Mutating a nanobody against a HIT domain-containing protein

The nanobody covers a patch of helices, strands and loops on a HIT domain-containing protein from Actinomycetes, where greasy and aromatic side chains mingle with charged ones. Nothing here has been made or assayed: every structure and every effect on binding is a prediction.

Target sequence: MFNHEPDGYRCPFCRVLAGIDDEANTQRDIVLRTADAAALIAPRWWPNNHGHVLVVPTAHHENLYDLPDRYGHAVHDVVRRVAVAMRDSYGCDGVSTRQHNEPAGDQDVWHHHVHVFPRYVGDDLHGSTPYERFVPG

Starting nanobody, the first lead: QVQLQESGGGLVQPGGSLRLSCIASGRTFNLVQMGWFRQVPGKERTFVSGIFHLFDFTYYVNSVKGRFTISRDRAKNTVYLQMNSLKPEDTAVYYCAAEDAATGKIYWGQGTQVTVSS

Folding the sequences together gives this model.
Amino acid sequence: MFNHEPDGYRCPFCRVLAGIDDEANTQRDIVLRTADAAALIAPRWWPNNHGHVLVVPTAHHENLYDLPDRYGHAVHDVVRRVAVAMRDSYGCDGVSTRQHNEPAGDQDVWHHHVHVFPRYVGDDLHGSTPYERFVPG
Amino acid sequence: QVQLQESGGGLVQPGGSLRLSCIASGRTFNLVQMGWFRQVPGKERTFVSGIFHLFDFTYYVNSVKGRFTISRDRAKNTVYLQMNSLKPEDTAVYYCAAEDAATGKIYWGQGTQVTVSS
Repeated sequence: MFNHEPDGYRCPFCRVLAGIDDEANTQRDIVLRTADAAALIAPRWWPNNHGHVLVVPTAHHENLYDLPDRYGHAVHDVVRRVAVAMRDSYGCDGVSTRQHNEPAGDQDVWHHHVHVFPRYVGDDLHGSTPYERFVPG
Repeated sequence: QVQLQESGGGLVQPGGSLRLSCIASGRTFNLVQMGWFRQVPGKERTFVSGIFHLFDFTYYVNSVKGRFTISRDRAKNTVYLQMNSLKPEDTAVYYCAAEDAATGKIYWGQGTQVTVSS
């Protein structure tokens, strides 16, 4: 519903979940996988919010509007697990989630994904610009 | 501030094994990941292996995959690199690194020499 993906869209999340590595995503970025959702190390991190993770449904659904309840619930469960693990692992002061729909909503990959950010008092997430994290190898 | 102390390097025959340790001290609560890099004289440091602290997810450069294993002991603030089936090309100074999630600052240890000599 209100779709923007072009015909023949090569979805990076579908590809990595299917075992196909490419320049943007690799198998080694998947840190948690369930039947219906997966958590991936984000390719870009904000300066004061390193360790940012993306949570996606394992099936291709472009946006929030038509996301089946099954996948919505699965994504939410993984988001919760990631957020709790961030608090325990990073000692962050809080967690923010963000989800974008359509170009005006800042969506740039046509597969539903939720950002999970570790947050720190004064981190200026909204006032800073992300960069490609160093990917060894 | 985070301080990293490596140990476990040494001289070993090809096909042998070594286990490196890296103890982190100081403000270690905000680390997003830790890992190992290595450096041959006259060359830049290159990545070897890392552990992402969320779910202890591990990753490796292809040349060491299947031979090296990274792990950590959360209670001891220690990361290990088990190096098996060592080859002469693994000879290098091995550095531990840790990354702060809140600042992105990377902390480095002093390095430990690994020499694989036939």

Residues are numbered sequentially along each chain, without an antibody numbering scheme. Mutations are always in the binder.

1. Problem: What happens with F55S in CDR2 and G104Y in CDR3? Solution: The pair is predicted to be very harmful. Binder F55 rests against the target's V31, L32, V82 and A85, while binder G104 only grazes target P47 and H50. The mutant cannot be placed reliably. Serine probably leaves a hydrophobic patch uncovered, though the bulky tyrosine may share the blame.

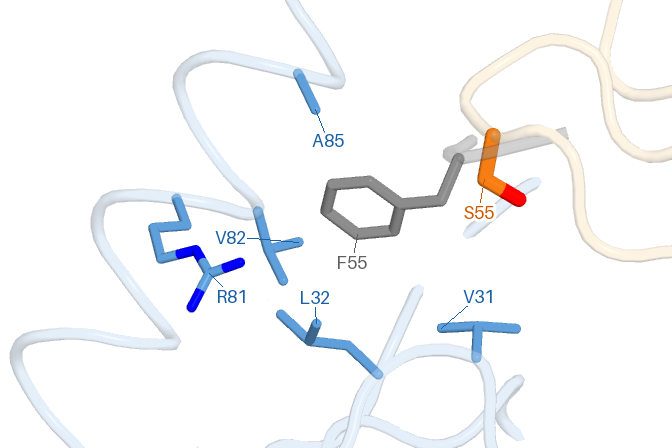
F55S, laid onto the earlier design's pose near target V31, L32, V82 and A85, with the old side chain gray, the new one orange and target residues blue. Only one of the repeated predictions is pictured each time, with dashes for its possible hydrogen bonds; only those that persist from model to model count as bonds in the text.

2. Problem: How do F57Y and Y59N, both in CDR2, fare? Solution: Together they are predicted to be very harmful. Binder F57 lies against target R28, I30 and V31, and binder Y59 brushes target R28 and P136. No dependable model of the complex emerges, so the added hydroxyl and the lost ring cannot be judged separately.

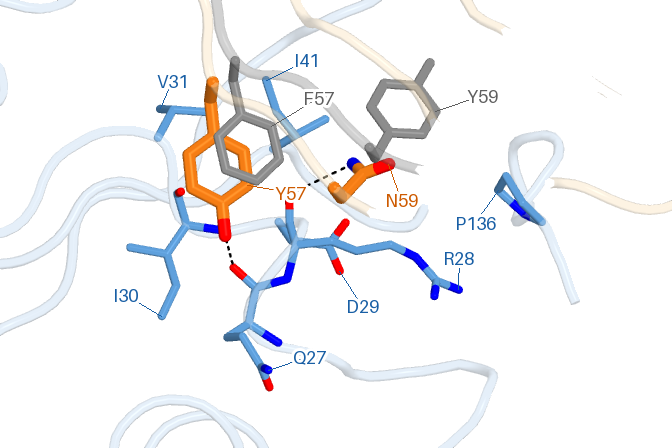
F57Y and Y59N near target R28, I30, V31 and P136.

3. Problem: What does E99L do in CDR3? Solution: It is predicted to be harmful. Binder E99 hydrogen-bonds to target H50, which a leucine side chain cannot do. That bond may help hold this starting arrangement, but the mutant's position is too uncertain to tell.

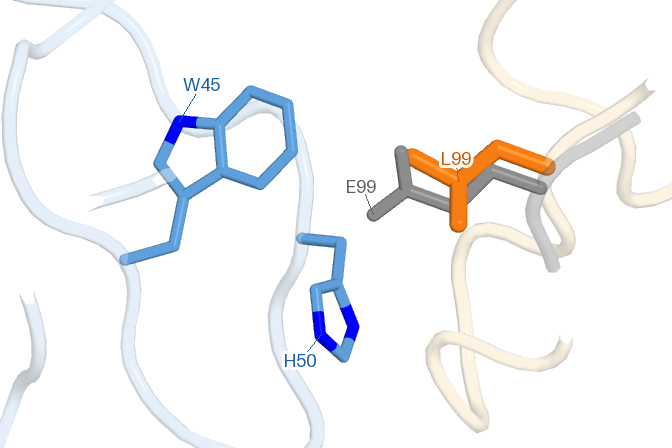
E99L beside target W45 and H50.

4. Problem: What about F55M on its own? Solution: This mutation is predicted to be harmful, and the mutant finds no convincing fit. Methionine is hydrophobic but flexible and lacks a ring, which suggests that the target's V31, L32, V82 and A85 want the shape of phenylalanine as well as its greasiness.

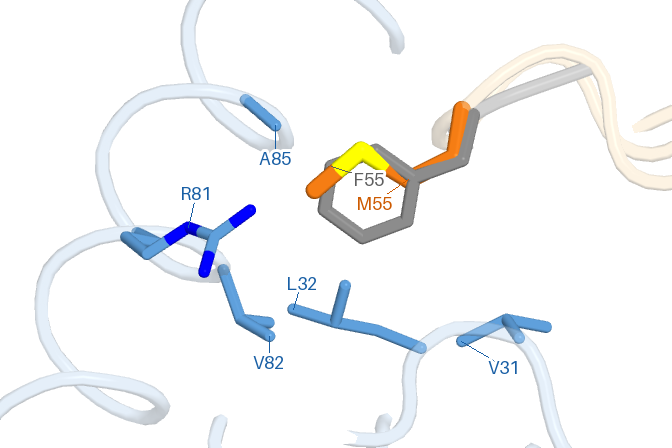
F55M among target V31, L32, V82 and A85.

5. Problem: What follows from F52L in CDR2 with I106W in CDR3? Solution: The pair is predicted to be helpful and becomes the current lead. Binder F52 touches target V31, I41, W45 and G51, of which the smaller leucine keeps only I41. Binder I106 has no lasting contact, whereas tryptophan reaches target F134. Binder N30 also gains a hydrogen bond to the target's G91 backbone, and binder L54 meets target Y90. The new aromatic contact is a plausible cause, but neither mutation is tried alone.

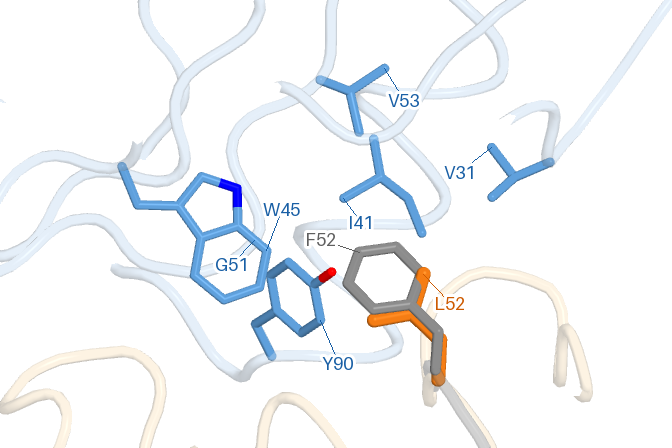
F52L near target V31, I41, W45 and G51.

6. Problem: How does the lead respond to V32I in CDR1 plus F57L? Solution: The combination is predicted to be very harmful. Binder I32 adds target W45 to valine's contacts with H50 and Y90, while binder L57 keeps target R28 and V31 but loses I30. Nearby, binder L54 leaves target M86, and binder F55 leaves target L32 and V82. This loosening of CDR2 may outweigh gains such as a hydrogen bond from binder Y59 to target D29.

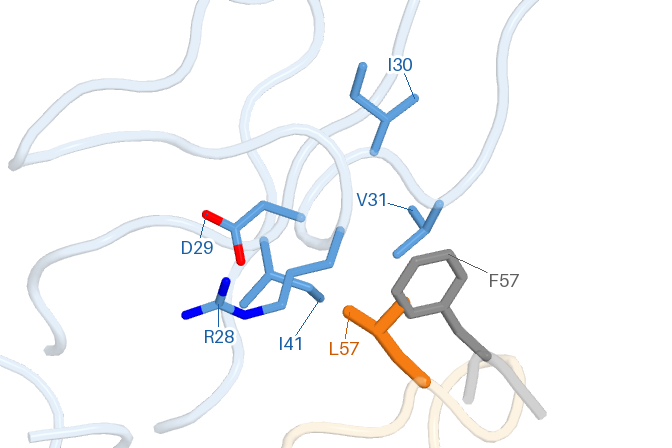
F57L near target R28, I30 and V31.

7. Problem: And if F57L is paired with F55R? Solution: These two are predicted to be very harmful, leaving no trustworthy model of the complex. The binder gives up both rings that cover the target's R28, I30, V31, L32, V82 and A85. Arginine also brings a charge to a greasy patch, probably a poor match.

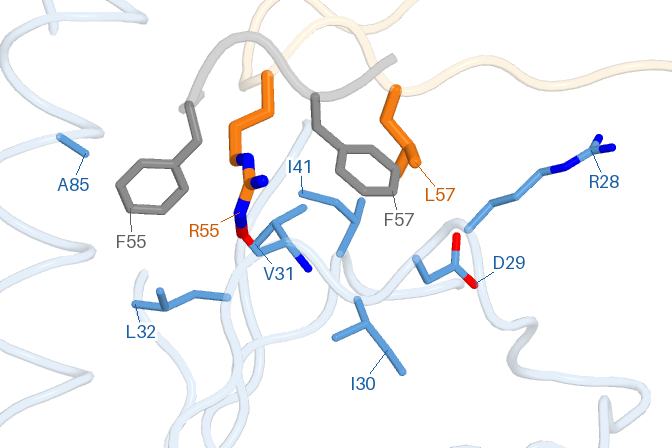
F57L and F55R near target R28, I30, V31, L32 and A85.

8. Problem: What is the effect of F57T alone? Solution: It is predicted to be harmful. The short threonine retains target V31 but not R28 or I30. As in round 6, binder Y59 bonds to target D29 while binder F55 slips off target L32 and V82, and binder H53 loses its backbone hydrogen bond to target S89. In this lead, the ring at 57 seems to help seat the whole loop.

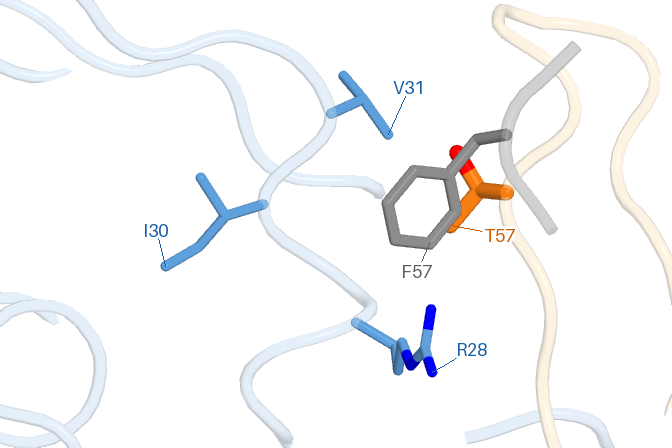
F57T beside target R28, I30 and V31.

9. Problem: How do the CDR2 neighbors L54V and F55W turn out? Solution: Jointly they are predicted to be very harmful. Binder L54 sits against target A85, M86 and Y90, next to the patch under binder F55. Valine may be too short and tryptophan too wide, but with no credible placement for the mutant, both ideas remain guesses.

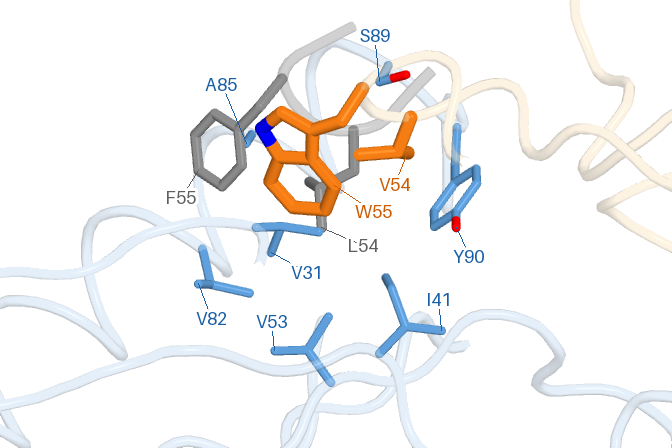
F55W and L54V near target V31, V82, A85 and Y90.

10. Problem: What comes of D100Y in CDR3? Solution: The change is predicted to be helpful and joins the current lead. Binder D100 only skims target H50, and tyrosine makes no persistent contact. Binder A101 trades side-chain contact with target H50 for Y120, and the bond from binder H53 to target S89 disappears. These contacts do not explain the gain.

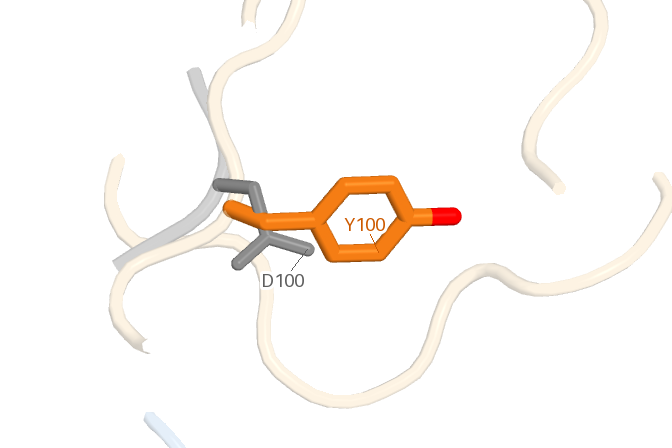
D100Y, with no target residue close enough to be drawn.

11. Problem: What happens when L52Y accompanies F57T? Solution: This pair is predicted to be helpful, and both mutations are carried forward. Where binder L52 touches only target I41, tyrosine also lies against V31 and D29 and hydrogen-bonds to D29 and R133. Binder T57 gives up phenylalanine's contacts with target D29, I30 and I41, but stays against V31 and bonds to its backbone. The nanobody shifts, bringing its framework F37 and F47 onto target P136 and R28, respectively, while binder N30 loses its bonds to target Y90 and G91. Given round 8, threonine's value seems to depend on context, perhaps because it makes room for the tyrosine.

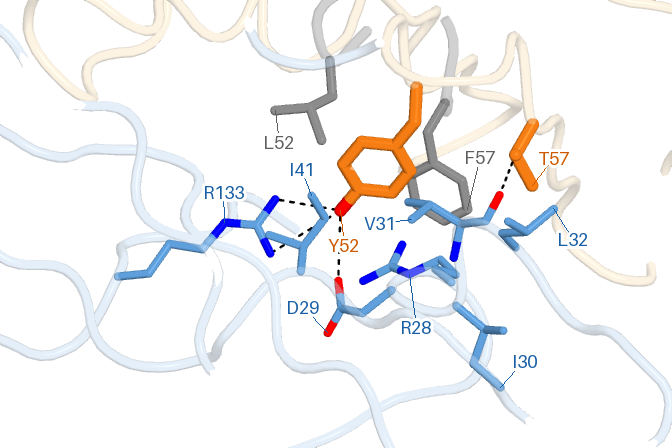
L52Y and F57T near target D29, V31, I41 and R133.

12. Problem: What does V32M bring to CDR1? Solution: It is predicted to be harmful. Methionine touches target W45 and Y90 just as valine does. Binder N30 regains its bond to target Y90, but binder Y52 no longer nestles against target D29, and binder W106 loses a hydrogen bond to the target's F134 backbone. The longer side chain may nudge these other contacts out of place.

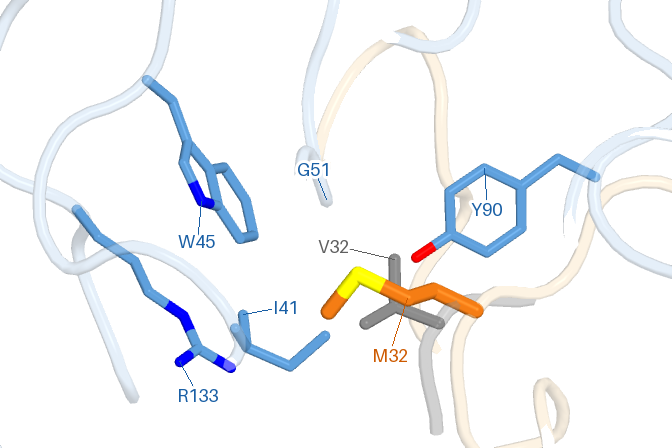
V32M near target W45 and Y90.

13. Problem: How does F55R fare alongside E99D? Solution: The two are predicted to be very harmful, and the complex cannot be modelled with confidence. Binder F55 now also touches target R81, whose positive charge could repel an arginine. Binder E99 now lies against target W45 and forms a salt bridge with R133, which the shorter aspartate might not reach. Either change could be responsible.

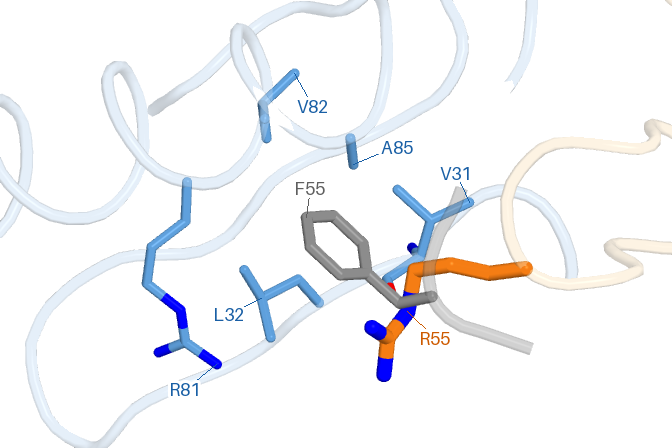
F55R near target V31, L32, R81, V82 and A85.

14. Problem: What about E99F with W106V, both in CDR3? Solution: This pairing is predicted to be very harmful, with no reliable fit. Phenylalanine cannot form a salt bridge with target R133. Valine is probably too small to replace binder W106, which covers target F134 and P136 and bonds to the F134 backbone. The two effects cannot be separated.

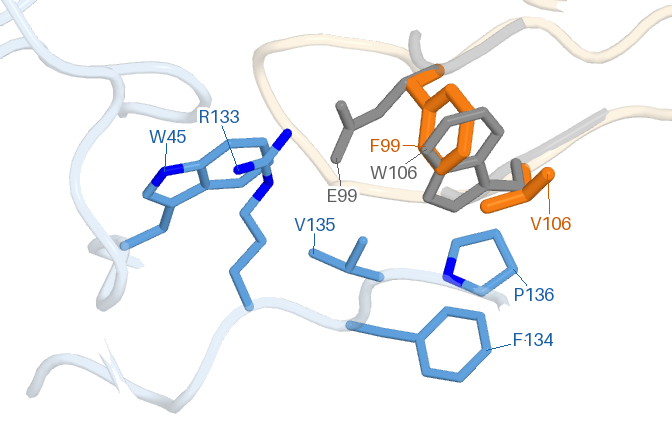
W106V and E99F, laid onto the earlier design's pose, near target W45, R133, F134 and P136.

15. Problem: What is the result of N30G in CDR1? Solution: It is predicted to be very harmful. Binder N30 only brushes target S89, Y90 and G91, and glycine actually adds a backbone hydrogen bond to S89. Despite further gains in CDR3, binder V32, F47 and Y52 lose close contact with target W45, R28 and D29, respectively. Glycine's flexibility may let the loop, and the nanobody with it, settle differently.

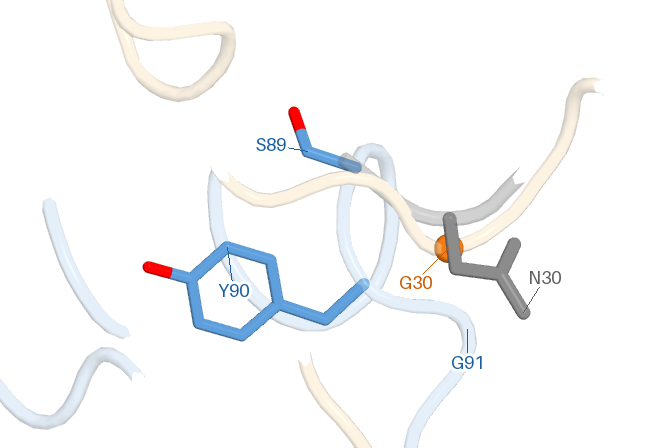
N30G beside target S89, Y90 and G91.

16. Problem: How does E99L do together with A102R in CDR3? Solution: The pair is predicted to be harmless but no improvement, so the current lead stays. Binder L99 keeps target W45 and forfeits the salt bridge with R133. Binder R102 preserves alanine's backbone bond to target H50 and adds contact with Y120. That contact may compensate, or position 99 may be more tolerant here than in round 3.

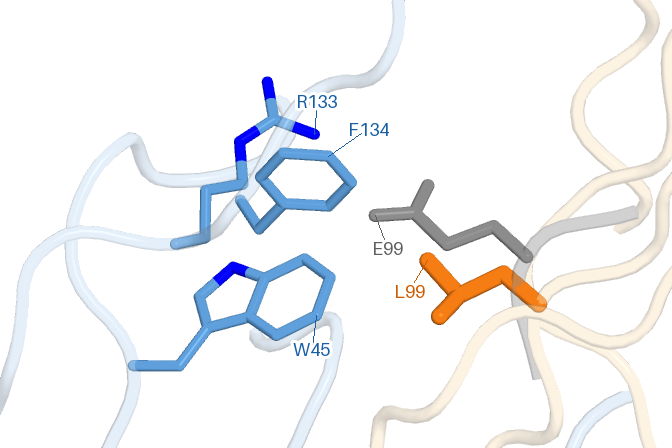
E99L near target W45, R133 and F134.

17. Problem: What does Y59E do in CDR2? Solution: It is predicted to be neutral and is not kept. Tyrosine and glutamate both lie against target R28, and no salt bridge appears despite the opposite charges.

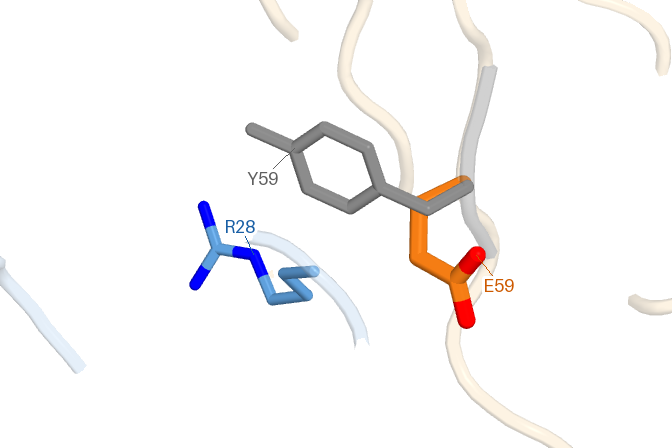
Y59E beside target R28.

The best design comes from round 11 and differs from the start by F52Y, F57T, D100Y and I106W. It is predicted to be a far better binder, with moderate confidence in its modelled interface.

Final nanobody: QVQLQESGGGLVQPGGSLRLSCIASGRTFNLVQMGWFRQVPGKERTFVSGIYHLFDTTYYVNSVKGRFTISRDRAKNTVYLQMNSLKPEDTAVYYCAAEYAATGKWYWGQGTQVTVSS

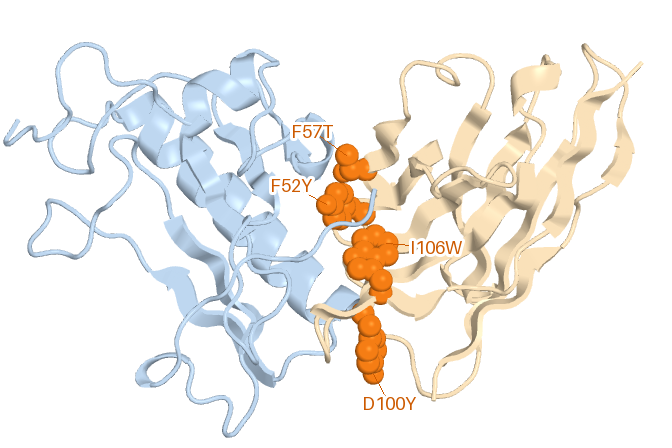
The whole final complex, with the target pale blue, the binder pale orange and the side chains that differ from the start as orange spheres.

What does this target want? The predictions favor a hydrophobic CDR2 anchor, with binder F55 on target V31, L32, V82 and A85, and binder L54 on target A85, M86 and Y90. Beside it they favor tyrosine at binder position 52, bonding to target D29 and R133, paired with a small polar threonine at 57 that reaches the target's V31 backbone.

In CDR3, the favored designs carry a large aromatic, W106, against target F134 and P136, and Y100, whose benefit is unexplained. The loop's backbone bonds to target H50. Binder E99 pairs with target R133, although leucine is tolerated alongside R102, and binder position 59 accepts either tyrosine or glutamate.

The predictions argue against replacing binder F55, enlarging binder V32, putting glycine at binder position 30, or shrinking binder position 57 without an accompanying change such as tyrosine at 52.